# Tuning a minibinder against a Klebsiella ParB family protein

The target is a ParB/RepB/Spo0J family partition protein from Klebsiella, possibly just one domain of it.

Target sequence: MAKNSIDAYGASGKSNVLFFEPESLHLVTDTTHPLYDERVHLPLNEAVILNIMELGVLEPIIVWKDPETGKTCVVAGRQRVKNAMEANARRKRAGLEPWPVPGIAKRGSAIQMAKYMVSENEITQPDTPLGRAKKMVQQMEYGHDENDIALLFGCSVKTVQATVALLDATHAVQ

Starting minibinder, 70 residues: GLSPEDDAEIEEIQRAFLRVLAAIEADLERDPAKREKYRKALEQAFRKMPNPNDPEELRRFVRRLEEARQ

Predicted structure:
């Protein structure tokens, strides 16, 4: 499917835009991995599947080749990838060619990829307050202080503290 | 390595590629009647997938989609 190796892109004179078969991509489910995001478990969305069946995925995903495993991991666009897998399965059953998924490949550490994951989610599908709190705590576990987190999430340190406190409040109610 | 001028050209084409896809998505939000036109244009553009490291192939892909938006 993809004409260029993910290993080759990002070099001088090479585009970072690639086209992927969605089934070739790795969706992280290990909760200790920096690229874990609980939204990977959300169910498929029929309206999105039907839209992808007709037009393909138009918003590029973000991918990263994990140097430890060699897998091409989805950094952003997990739901697009999941729904595209089902859409392409349906297209195959109807005798149609599968749609490729456009993507932007990034290089760097797993921690840098977690940063891209947060930034893209805030722009396209903002987290719920509780979901945002969980991601802030995850960043703290990776060694980021409250100032780094405030900058990353585009808010004040006071807001970071209040948001993280939601986890204590929801725990007490639960 | 390519020259700085070649890198800038590739970056411009990459931005144009991303922009045309976003524009199609926005057009469809405003006017769903364009779906059949864009489906045909996308199918034609992807009939031979562009090599993103070949600027001419990527330009051709972008041009086809921009023409469909006219």
């Amino acid at each position: 499917m993809a004409k260029n190796s993910i290993d080759a892109y990002g070099a001088s004179g090479k585009s970072n835009v690639l086209f992927f078969e969605p089934e070739s991509l790795h969706l992280v489910t290990d909760t200790t991995h920096p690229l874990y995001d609980e939204r990977v478990h959300l169910p498929l969305n029929e309206a999105v599947i039907l839209n992808i069946m007709e037009l393909g995925v138009l918003e590029p995903i973000i991918v990263w080749k994990d140097p430890e495993t060699g897998k091409t991991c989805v950094v952003a666009g997990r739901q697009r990838v999941k729904n595209a897998m089902e859409a392409n399965a349906r297209r195959k059953r109807a005798g149609l060619e599968p749609w490729p998924v456009p993507g932007i490949a990034k290089r760097g550490s797993a921690i840098q990829m977690a940063k891209y994951m947060v930034s893209e989610n805030e722009i396209t599908q903002p987290d719920t307050p509780l979901g945002r709190a969980k991601k802030m705590v995850q960043q703290m576990e990776y060694g980021h202080d409250e100032n780094d987190i405030a900058l990353l999430f585009g808010c004040s340190v006071k807001t970071v503290q209040a948001t993280v406190a939601l986890l204590d409040a929801t725990h007490a109610v639960q | 390595g390519l020259s700085p001028e070649d890198d800038a050209e590739i970056e411009e084409i990459q931005r144009a590629f991303l922009r045309v896809l976003a524009a199609i998505e926005a057009d469809l939000e405003r006017d769903p009647a364009k779906r059949e036109k864009y489906r045909k244009a996308l199918e034609q553009a992807f009939r031979k997938m562009p090599n993103p490291n070949d600027p001419e192939e990527l330009r051709r892909f972008v041009r086809r989609l921009e023409e469909a938006r006219q």

The site on the target is a largely hydrophobic surface formed by Val17, Phe19, Pro102 and Ile104 in strands, Leu55 in a helix, and Leu58, Pro60, Trp99 and Pro100 in loops. Its polar residues include Ser15, Asn51, Glu54 and Arg91. The binder covers it mainly with its first two helices and the loop after helix 2.

All structures and binding outcomes here are computed, not measured.

## 1. Leu21Val, Leu42Trp and Pro50Ala

Carrying these mutations, the binder is predicted to be severely impaired relative to the starting design. Originally, binder Leu42 sits against target Leu55, Leu58 and Trp99, Pro50 rests on target Phe19, and Leu21 grazes the site. The variant has no reliable bound model. Tryptophan may be too bulky at position 42, but the effects cannot be separated.

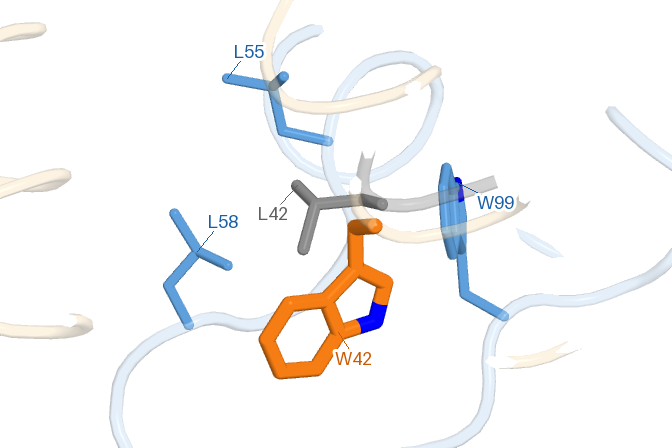
Leu42Trp overlaid on the earlier pose, with the old side chain gray, the new one orange, and target Leu55, Leu58 and Trp99 blue. The close-ups each come from a single predicted structure, whose polar contacts are dashed; the discussion ignores those that don't recur across predictions.

## 2. Leu21Arg

Predicted binding after Leu21Arg is far worse than that of the current lead, still the starting design. This helix 1 leucine lightly brushes target Leu58 and Pro102, and with arginine no convincing complex emerges. A long, charged side chain probably fits poorly beside those nonpolar residues.

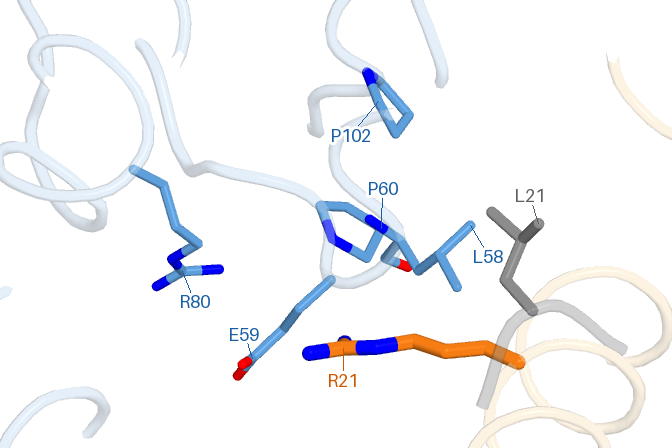
Leu21Arg overlaid on the earlier pose, near target Leu58, Glu59, Pro60, Arg80 and Pro102.

## 3. Arg39Asp

The computed affinity of the Arg39Asp variant comes out far behind the current lead. Arg39, on binder helix 2, lies against target Glu54. Aspartate would shorten the side chain and bring a negative charge toward that glutamate, which may be why the binder cannot be placed reliably.

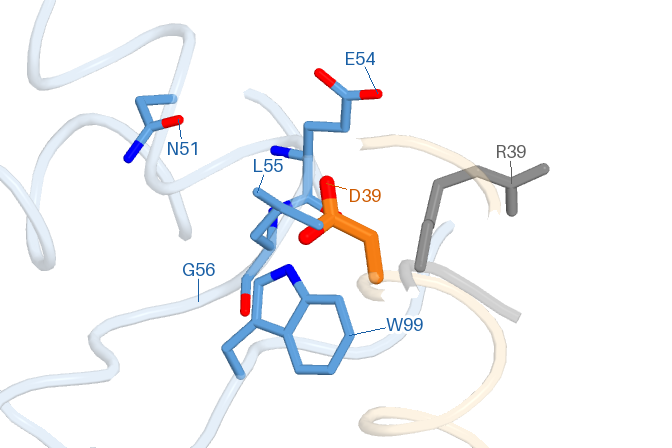
Arg39Asp superimposed on the earlier pose, near target Asn51, Glu54, Leu55 and Trp99.

## 4. Asn53Tyr

For Asn53Tyr versus the current lead, the prediction reads worse. Binder Asn53, in the loop after helix 2, contacts target Lys14 and hydrogen bonds to the backbone of target Ser15. Tyrosine instead bonds to the backbone of target Ala8 and leans on target Ala8 and Leu18. The binder shifts, and its Asp7 and Ile10 lose contacts in the target's Ser12–Gly13 stretch, apparently a poor trade.

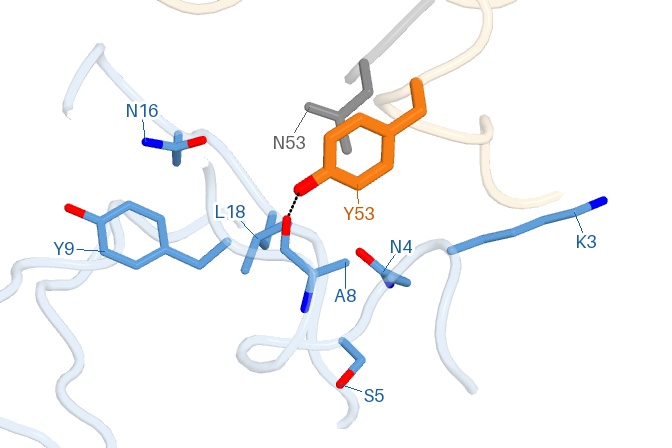
Asn53Tyr with target residues including Asn4, Ala8, Tyr9 and Leu18.

## 5. Leu28Ile

Variant Leu28Ile behaves in the model as an improved binder and becomes the current lead. Leucine at this helix 1 position hardly reaches target Leu55, whereas isoleucine sits against it, perhaps because branching nearer the backbone fills the space better. Elsewhere, binder Phe17 gains contact with target Pro60 and Ile10 with target Lys14, while binder Asp7 loses its hydrogen bonds to the target.

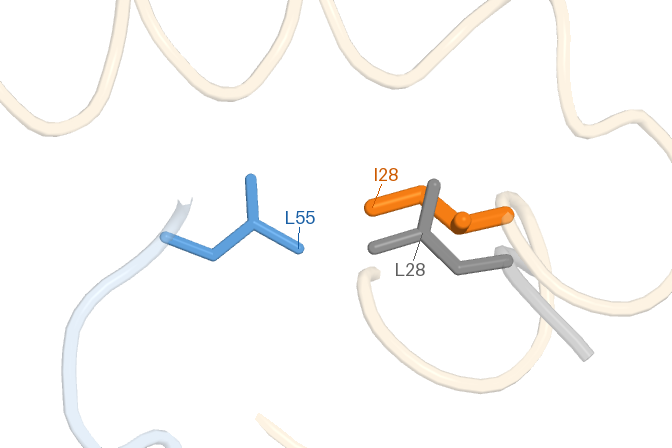
Leu28Ile beside target Leu55.

## 6. Phe17Tyr

With Phe17Tyr, the binder is expected to be greatly impaired compared with the current lead. Phe17, on helix 1, nestles among target Val17, Phe19, Pro60 and Pro102. Tyrosine adds only a hydroxyl, yet no dependable complex results. Burying that polar group in a snug hydrophobic patch is the likely cost.

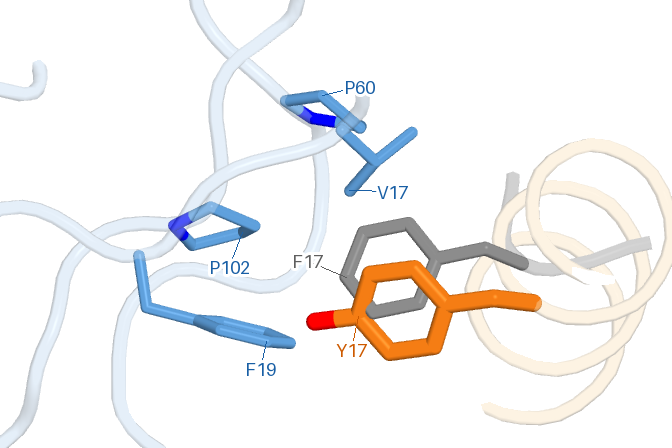
Phe17Tyr among target Val17, Phe19, Pro60 and Pro102.

## 7. Glu43Asp

Modelled binding after Glu43Asp is about on par with the current lead, so the mutation is not kept. Glu43, on helix 2, forms a salt bridge with target Arg91 and lies against target Trp99. The shorter aspartate loses the bridge and only skims the tryptophan, suggesting the bridge is dispensable, at least while the residue stays acidic.

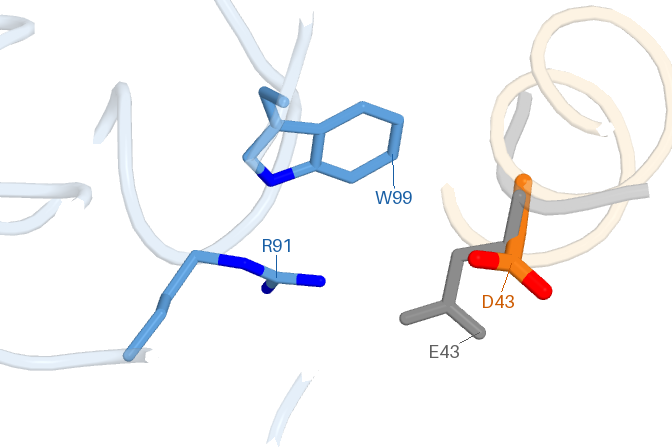
Glu43Asp beside target Arg91 and Trp99.

## 8. Arg35Tyr

Set against the current lead, the predicted affinity of Arg35Tyr falls far behind. Arg35, on helix 2, hydrogen bonds to target Asn51 and forms a salt bridge with target Glu54. The variant yields no trustworthy pose, plausibly because a neutral, rigid ring cannot replace arginine's charge and flexible reach.

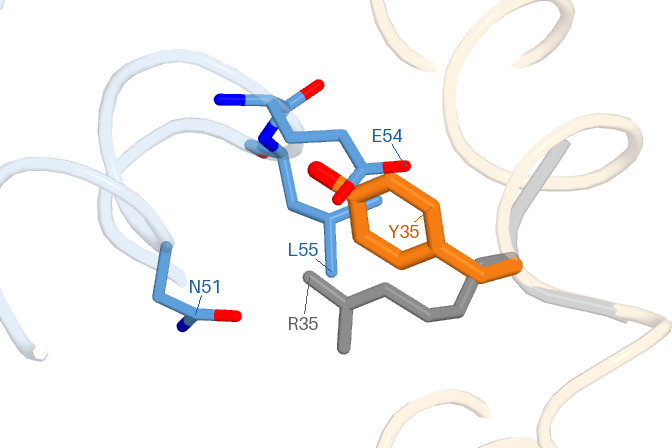
Arg35Tyr overlaid on the earlier pose, with target Asn51, Glu54 and Leu55.

## 9. Glu25Leu, Tyr38His and Glu43Lys

Comparing this trio with the current lead gives a much worse prediction. In the lead, Glu25 on helix 1 touches target Leu58, Tyr38 on helix 2 has no lasting target contact, and Glu43 pairs with target Arg91. The variant's placement is uncertain. Lysine could repel that arginine, but no mutation can be singled out.

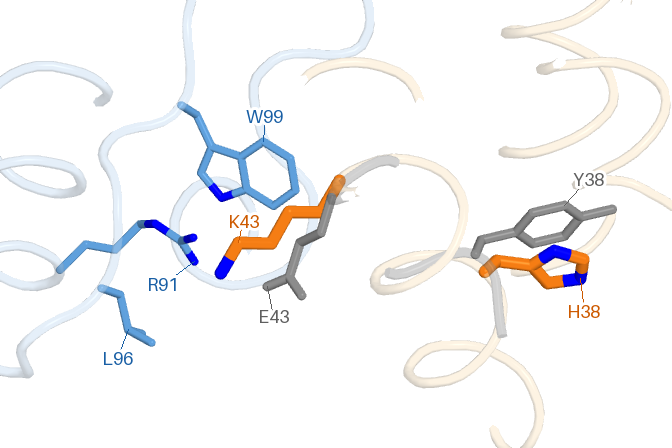
Glu43Lys and Tyr38His overlaid on the earlier pose, with target Arg91, Leu96 and Trp99.

## 10. Leu2Tyr, Met49Phe and Leu58Gln

This variant is modelled as a badly compromised binder next to the current lead. In the lead's loops, Leu2 lies along target Gly10 to Gly13 and Met49 meets target Met1, Phe19 and Pro100. The binder's own Leu58, on helix 3, touches target Val17. No clear binding mode remains, and either the bulkier rings or the polar glutamine could be responsible.

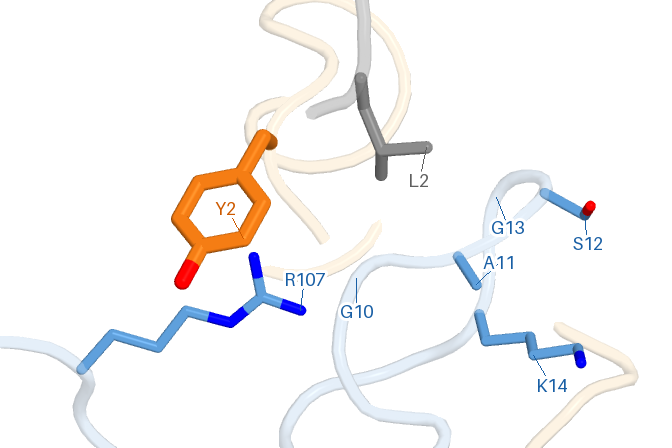
Leu2Tyr superimposed on the earlier pose, with target Gly10 to Lys14 and Arg107.

## 11. Glu43Phe

Carrying Glu43Phe, the binder is heavily impaired in predicted binding relative to the current lead. A ring might seem suited to target Trp99, but no credible complex forms. Since aspartate also loses the bridge to target Arg91 and is tolerated, added bulk or loss of the negative charge is the likelier explanation.

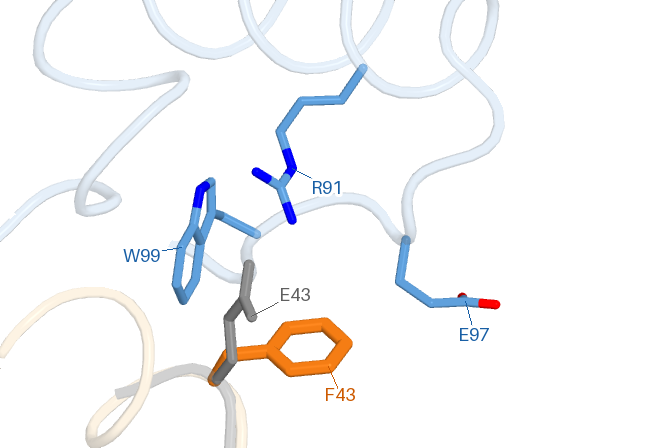
Glu43Phe overlaid on the earlier pose, with target Arg91, Glu97 and Trp99.

## 12. Pro50Val

Computed binding after Pro50Val is far below that of the current lead. The loop proline rests on target Phe19, while the valine variant cannot be positioned with confidence. Both residues are nonpolar, so the contacts alone do not explain this. Proline's constrained backbone may hold the loop in shape.

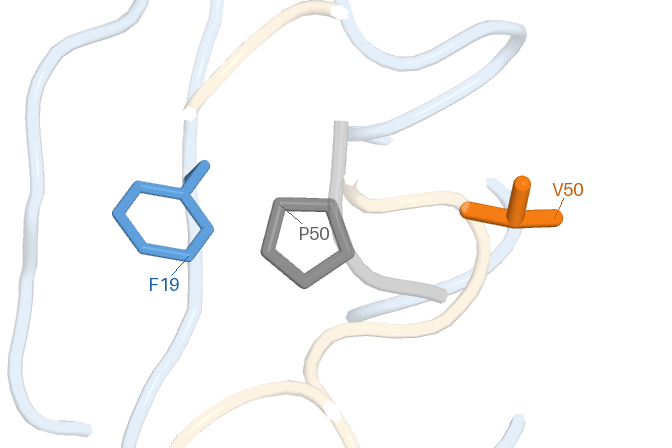
Pro50Val beside target Phe19.

## 13. Phe17Asn, Ile28Val and Arg35Met

This variant's expected affinity trails the current lead by a wide margin. It removes the ring that meets target Val17 and Phe19, shortens the side chain on target Leu55, and neutralizes the partner of target Glu54. Any of these could contribute to the lack of a reliable complex.

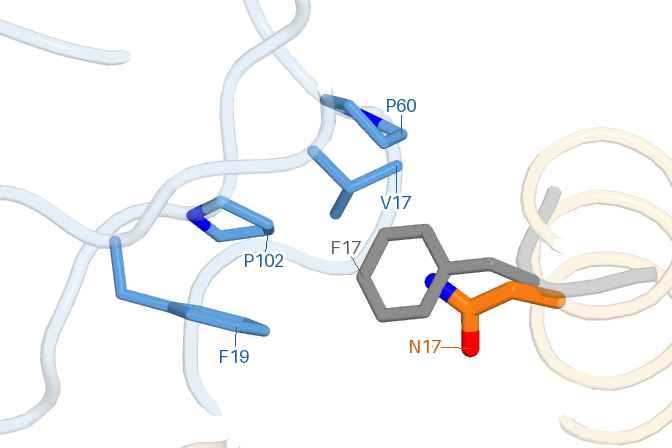
Phe17Asn overlaid on the earlier pose, with target Val17, Phe19, Pro60 and Pro102.

## 14. Leu2Ala, Leu18Ala and Ile24Thr

With the current lead as reference, these mutations are predicted to bind far worse. In the lead, Leu2 covers target Gly10 to Gly13, while on helix 1 Leu18 meets target Pro60 and Ile24 grazes target Leu58. None of the smaller replacements keeps a persistent contact, and binder Asn53 loses a hydrogen bond to target Lys14. Reduced hydrophobic coverage probably accounts for the combined loss.

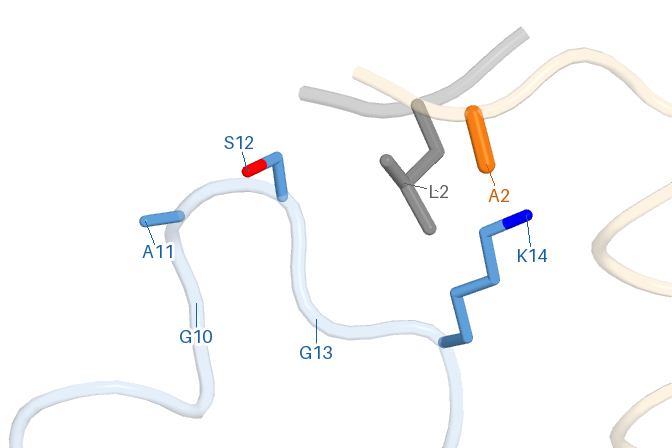
Leu2Ala beside target Gly10 to Lys14.

## 15. Leu2Pro, Asp7Glu and Phe46Trp

This variant behaves as an improved binder in the prediction and replaces the current lead. Trp46, on helix 2, keeps phenylalanine's partners, target Phe19, Trp99 and Pro100, and offers them a larger ring. Binder Pro2 contacts target Lys14 in place of Gly10 to Gly13, and Glu7 just reaches that lysine, where Asp7 had no stable contact.

The binder also shifts. Its Gln14 gains a hydrogen bond to target Ser15 and its Leu18 picks up target Val17 and Ile104, although its Phe17 and Leu21 leave target Pro60. The larger ring or the new seating may help, but credit belongs to the mutations as a set.

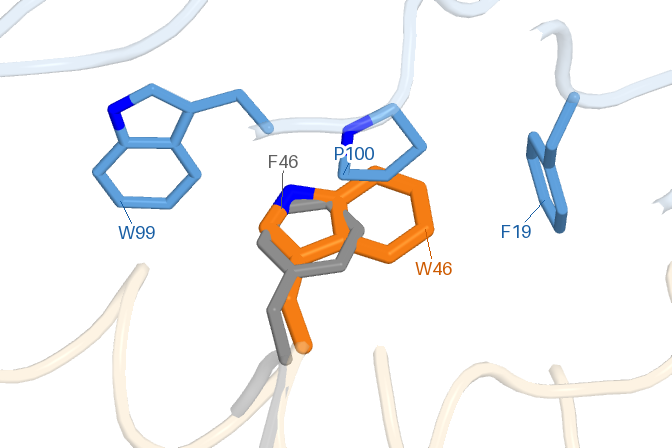
Phe46Trp with target Phe19, Trp99 and Pro100, the old binder overlaid on the new pose.

## What this target wants from a binder

The best design carries Leu2Pro, Asp7Glu, Leu28Ile and Phe46Trp. It is predicted to bind far better than the start, with a confidently modelled interface.

Final sequence: GPSPEDEAEIEEIQRAFLRVLAAIEADIERDPAKREKYRKALEQAWRKMPNPNDPEELRRFVRRLEEARQ

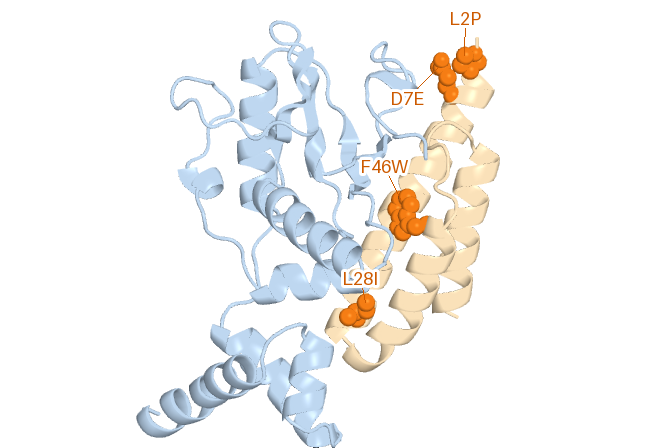
The final complex, with the target pale blue, the binder pale orange and side chains that differ from the start as orange spheres.

The predictions favor a closely fitted hydrophobic face. On binder helix 1, that means phenylalanine at 17 against target Val17, Phe19 and Pro102, leucines at 18 and 21, and isoleucine at 28 against target Leu55. On helix 2, Leu42 and a large aromatic at 46 meet the surface around target Trp99, though both positions were changed only in combinations. In the following loop, proline is favored at 50, on target Phe19.

Among the binder's polar positions, the models favor arginines at 35 and 39 facing target Glu54, an acidic residue at 43 near target Arg91, and Asn53, which joins Gln14 in hydrogen bonding to target Ser15. They disfavor a hydroxyl on the ring at 17, arginine at 21, aspartate at 39, aromatic replacements at 35, 43 or 53, and trimming several hydrophobic side chains at once.